User: The target is the transcriptional repressor SdpR from Coriobacteriales, possibly a single domain of it.

Target sequence: MVGDGFKALSDPTRRRILELLGERDMTAGEIGEHFLQNKATLSHHLEVLREAGLVEAERRGRNVLYRLDTTVLQGLISWFLGLTETEASDEG

Starting binder: SARRLLYLAKRFEAALESLLAGNPSGETIEYADYFLWVVFVLITRDKSENERRGGDPEIAATVEESKAVLRRSRRLFEMIRAKKAASQ

Backbone model:
Amino acid sequence: MVGDGFKALSDPTRRRILELLGERDMTAGEIGEHFLQNKATLSHHLEVLREAGLVEAERRGRNVLYRLDTTVLQGLISWFLGLTETEASDEG
Amino acid sequence: SARRLLYLAKRFEAALESLLAGNPSGETIEYADYFLWVVFVLITRDKSENERRGGDPEIAATVEESKAVLRRSRRLFEMIRAKKAASQ
């Protein structure tokens, strides 16, 4: 749901993770190099993002590769545009 | 695609122009802040994917156009925030 996506994005660490994945696909270890937080906290953030459909996880042997799923993000933009369209009655 | 994102970015800019002319709720302003960030992430993805694939100059030009739209949108958002703060 759109609401679940917004909740997943309320945390600045999760937003920073998505910015990194916008640059390229990364393993959890590679993502972790950008944060001072412990691995358990990072794993929790990645799971929240995966459950919200914002990232995809692919097992590569012992490593898990994460990549950005742009579908949910594009859907959020479309939802916002629809919202403003119905609320802005005097728009030209 | 990069062209689709540019289209969405331009529509988002237009929505911000409408919000600046109106009296948007704090909730709507918070959503707009989120979507500035979302557009940024998507532009970044288009740019990095194009560079990985050899750097198609038409896609690169589209990405640069989207960046310009985003810069204008951020200025519009700052004006919306300032107007809201002044009105309390």

All structures and effects on binding here are computed predictions, not measurements.

Would the L42F variant bind the target better or worse than the starting baseline?

Reply: Far worse, by prediction. L42, on the binder's second helix, rests against target T70 and L73. Phenylalanine keeps both neighbors, but binder F35 loses target W79, and binder W37 loses target L9 and its hydrogen bond to E19. The ring may be too bulky for the helix to seat properly.

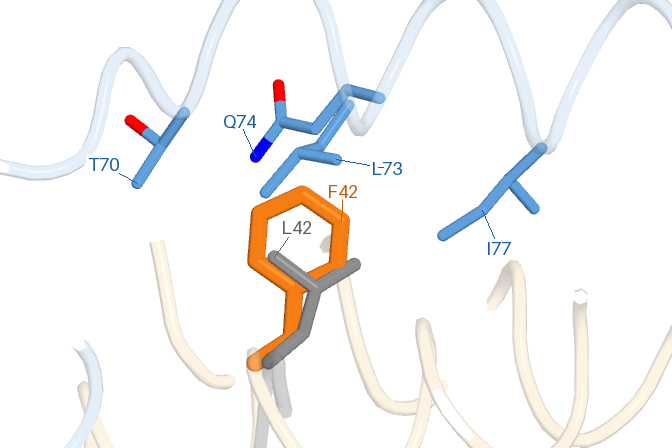
L42F near target T70, L73, Q74 and I77, with the old side chain gray, the new one orange and target residues blue. Here and below, any dashes link polar atoms that lie close in one sampled model; the text goes by what most predictions agree on, which may be fewer bonds.

User: Is the L42R variant worth synthesizing if my goal is tighter binding?

Reply: No, it is predicted to bind far worse. The complex has no reliable modelled arrangement, so the new contacts cannot be read. A long, charged side chain plausibly fits poorly where leucine meets target T70 and L73.

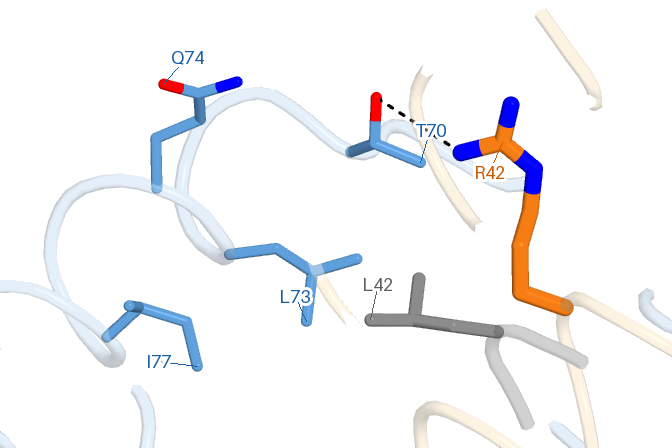
L42R with target T70, L73, Q74 and I77.

User: Would the binder bind better or worse after R11V?

Reply: Neither; predicted binding is similar. R11, on the binder's first helix, touches target L81 and forms a salt bridge with E85. Valine keeps only the L81 contact, which suggests the charge pair adds little.

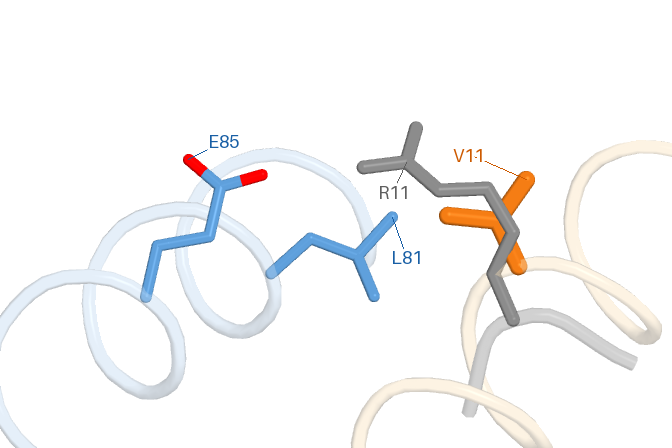
R11V with target L81 and E85.

User: Predict the direction in which A32W shifts affinity for the target.

Reply: Neither direction; computed affinity is about unchanged. Alanine only grazes target F80, whereas tryptophan lies against both F80 and T84. Meanwhile binder F35 loses target W79 and binder F40 loses target E19, so the gains and losses may cancel.

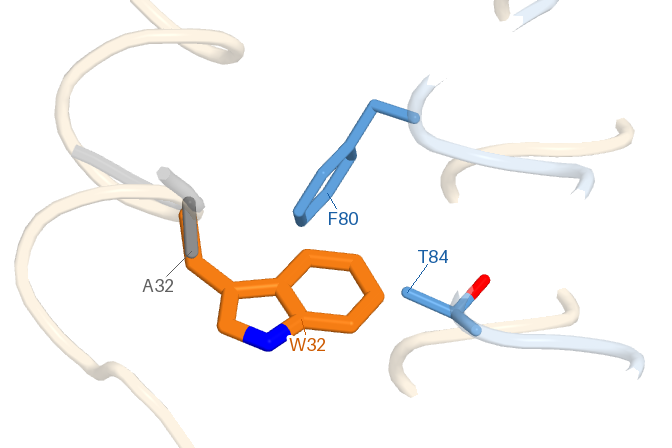
A32W with target F80 and T84.

User: Would the Y34Q variant bind better or worse than the baseline?

Reply: About the same, as modelled. Tyrosine touches target F6 and L9, and glutamine keeps only F6. Binder W37 gives up target L9 and L18 and trades its hydrogen bond to E19 for one to the R15 backbone. Binder V39 and V41 pick up target I77 and L18 respectively, perhaps compensating.

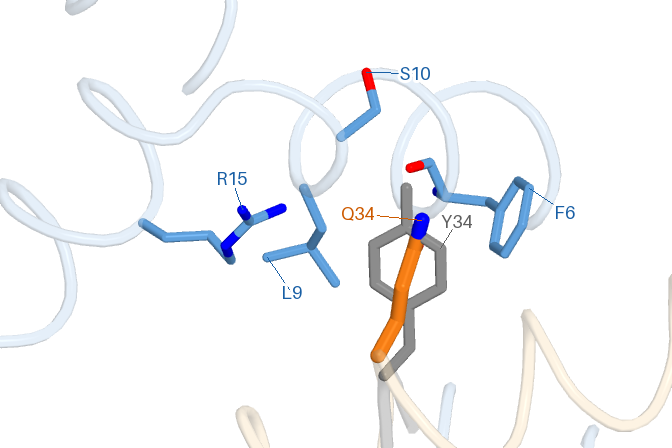
Y34Q with target F6, L9, S10 and R15.

User: Is L42S worth making for tighter binding?

Reply: Probably not; predicted binding looks unchanged. Serine hardly reaches target T70 and L73, where leucine rests, and binder F40 loses target E19. Since shrinking this side chain is tolerated while phenylalanine and arginine are costly, avoiding bulk seems to matter more here than filling the space.

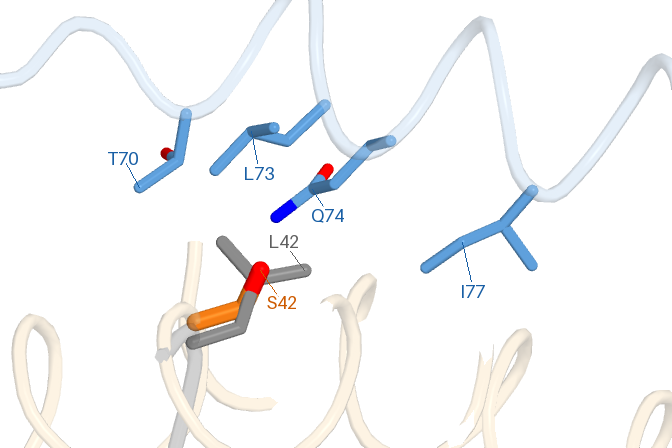
L42S with target T70, L73, Q74 and I77.

User: Would binding be better or worse after R45Q?

Reply: Neither; it is expected to be similar. Arginine forms a salt bridge with target D25 and a hydrogen bond to the L21 backbone. Glutamine loses both but stays against target G22 and L68, and its backbone bonds to that of G22. Binder R52 gains a hydrogen bond to the target's E23 backbone, while binder S48 loses its bond to G22. This looks like an even exchange of polar contacts.

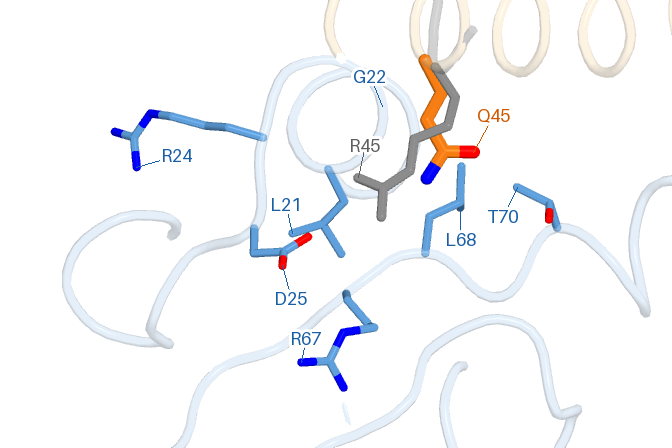
R45Q with target L21, G22, D25, L68 and T70.

User: Which way does A15M shift affinity?

Reply: Neither way, according to the prediction. Alanine touches target T84, and methionine extends to F80 and L81 as well, while binder F35 loses target W79. As in the A32W round, covering more of this largely nonpolar patch brings no clear benefit.

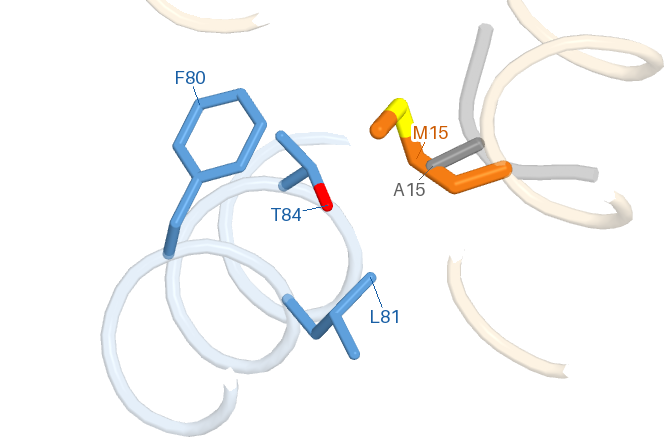
A15M with target F80, L81 and T84.

User: Would the R11M variant bind better or worse than the baseline?

Reply: Neither; it is predicted to be about the same. Methionine preserves the contact with target L81 but cannot form the salt bridge with E85, and binder S48 loses its hydrogen bond to target G22. Together with valine, this suggests binder position 11 does not need a charge.

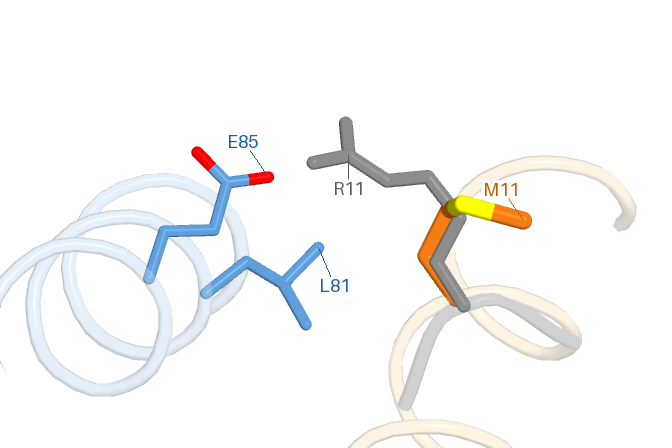
R11M with target L81 and E85.

User: Is A14R worth synthesizing if I want tighter binding?

Reply: Probably not; modelled binding hardly moves. Neither alanine nor arginine makes a consistent target contact from this spot on the binder's first helix, so the added length and charge apparently have nothing to engage.

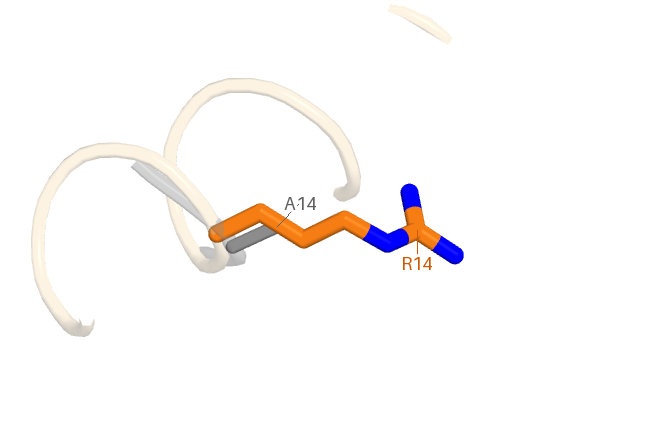
A14R, with no target residue near enough to draw.

User: Would the binder bind better or worse after V38W?

Reply: Worse, the prediction says. Valine sits against target L73 and I77. Tryptophan keeps L73 and reaches L9 and L76, but loses I77. Along the same helix, binder F35 loses target W79, binder F40 loses target E19, and binder S48 loses its hydrogen bond to target G22. The patch is hydrophobic, but probably too confined for so large a ring.

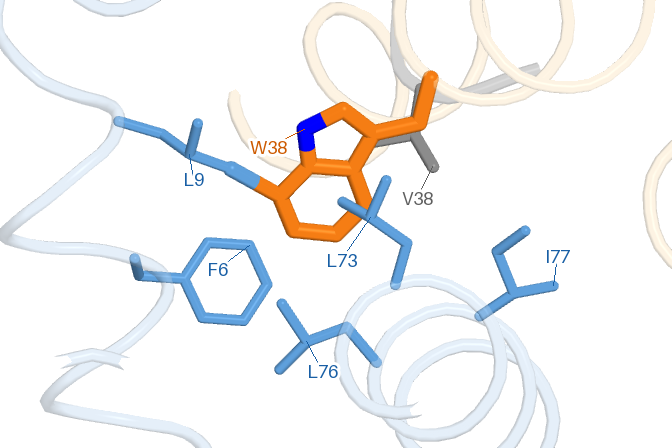
V38W with target F6, L9, L73, L76 and I77.

User: Predict the direction in which S48K shifts affinity.

Reply: Neither direction; affinity is expected to stay about level. Serine hydrogen-bonds to the backbone of target G22 and E23. Lysine still touches E23 but swaps those bonds for a salt bridge with it, while binder F40 and T44 lose target E19 and E23 respectively. The charge pair may only repay what is lost. The starting design remains the baseline.

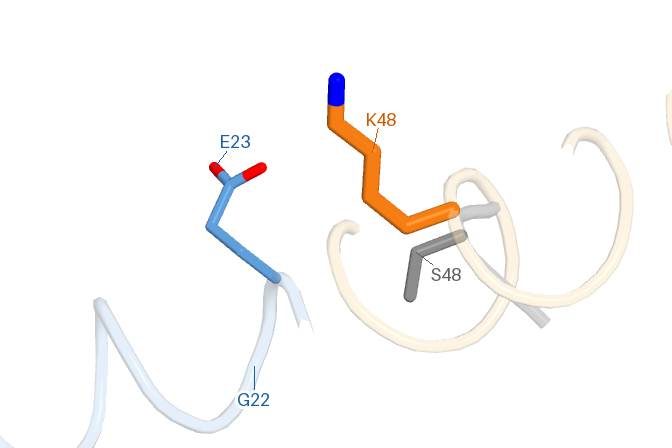
S48K with target G22 and E23.

User: Would the R45H variant bind better or worse than the baseline?

Reply: Better, by prediction. Histidine gives up arginine's links to target L21 and D25, keeps G22 and L68, and makes a backbone-to-backbone hydrogen bond with G22. Glutamine does all that without a gain, but histidine also touches target T70, so the fit of its compact ring against L68 and T70 may be the difference. R45H becomes the baseline.

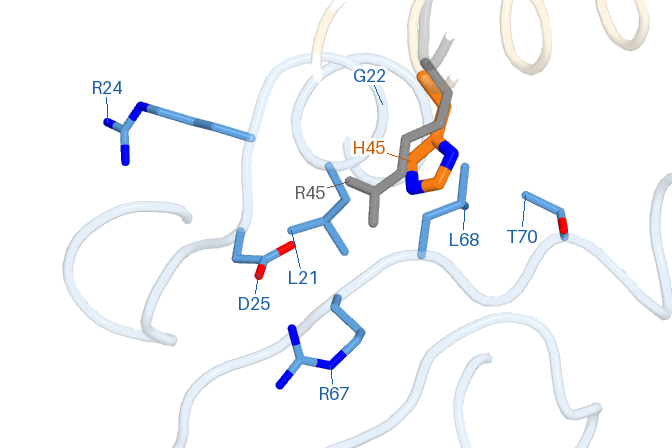
R45H with target L21, G22, D25, L68 and T70.

User: Is adding W37T worthwhile if my goal is tighter binding?

Reply: Yes, likely so; predicted binding is far better. Tryptophan touches target L9, R15, L18 and E19 and hydrogen-bonds to E19, whereas threonine touches only R15. Its neighbors gain, though: binder Y34 reaches target R15, binder V38 reaches target L9, and binder V41 reaches target L18. Despite its many contacts, the large ring may hold the helix away from the target. The baseline is now R45H+W37T.

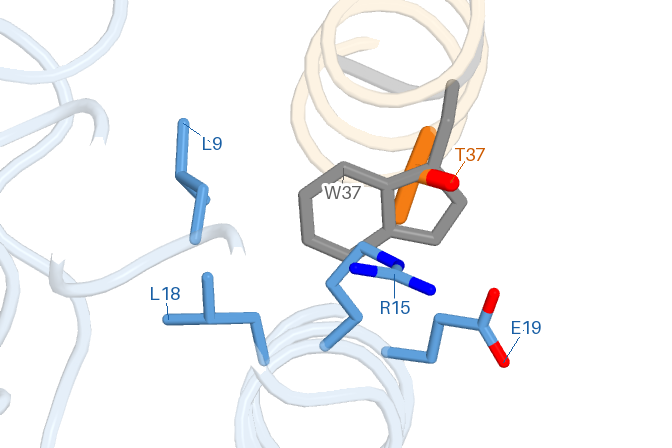
W37T with target L9, R15, L18 and E19.

User: Would the binder bind better or worse after F35L?

Reply: Better, as computed. Both side chains meet target F6, L76, I77 and F80. Binder T28 gains a contact with target F80 and loses a hydrogen bond to target E87, and binder L19 loses target T84. These contacts do not clearly explain the gain, although leucine's branched shape may suit the hydrophobic pocket better than a flat ring. The replacement joins the baseline.

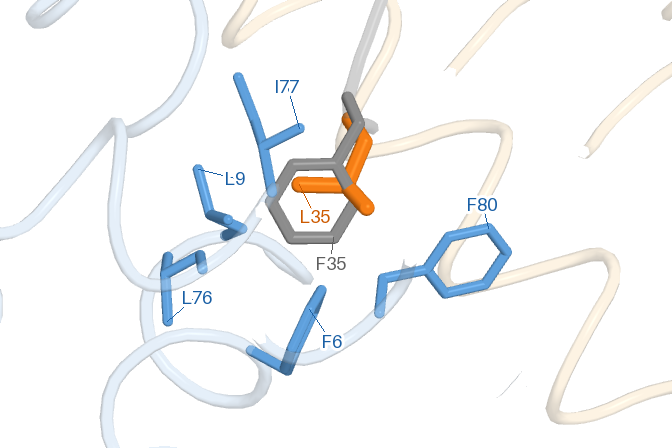
F35L with target F6, L9, L76, I77 and F80.

User: In which direction does Y31K shift affinity?

Reply: Neither; predicted affinity is about the same. Lysine lies against target F6, W79 and F80, just as tyrosine does. Its hydrocarbon stem can probably stand in for the ring along these aromatic residues. The baseline keeps Y31.

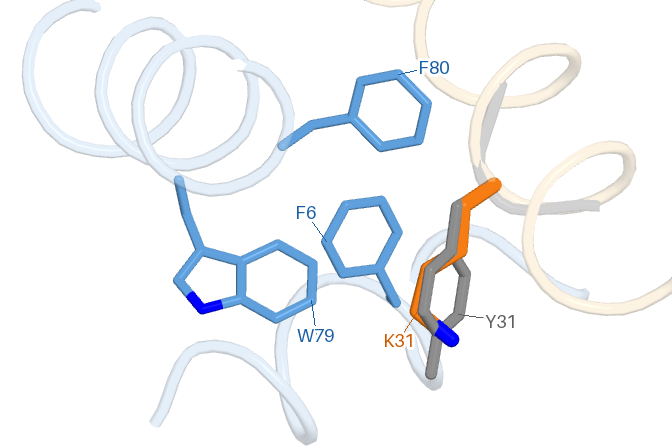
Y31K with target F6, W79 and F80.

User: Which design ranks best overall?

Reply: The binder carrying F35L+W37T+R45H, which is predicted to bind far better than the start and has a confidently modelled interface.

Its sequence: SARRLLYLAKRFEAALESLLAGNPSGETIEYADYLLTVVFVLITHDKSENERRGGDPEIAATVEESKAVLRRSRRLFEMIRAKKAASQ

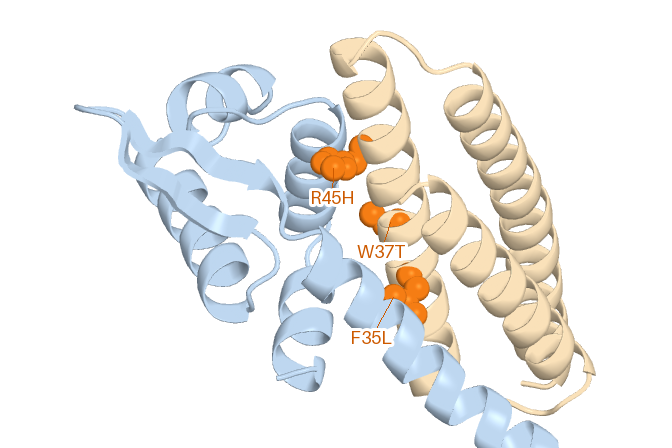
The whole final complex, with the target pale blue, the binder pale orange and the side chains of F35L+W37T+R45H as orange spheres.

User: What does this target want from a binder?

Reply: The predictions favor a helix lying close along the target's hydrophobic face, with modestly sized side chains at the center. The binder's second helix carries most of the interface. Its L35 meets target F6, L76, I77 and F80, its V38 meets target L9, L73 and I77, and its V41 meets target L18, E19 and L68. Leucine is favored over phenylalanine at binder position 35, threonine strongly over tryptophan at 37, and histidine over arginine or glutamine at 45, beside target L68 and T70.

The edges are more permissive. Binder position 31 accepts tyrosine or lysine against the target's aromatic residues, 34 accepts tyrosine or glutamine, and 11 accepts charged or nonpolar side chains. Larger nonpolar residues at 15 or 32 and a salt bridge from 48 bring no predicted gain.

What the predictions disfavor is bulk in the middle of the binding face: tryptophan at binder position 37 or 38, and phenylalanine or arginine at 42, where leucine and serine both serve. A smaller residue that lets its neighbors reach the target can be worth more than a large one with many contacts of its own.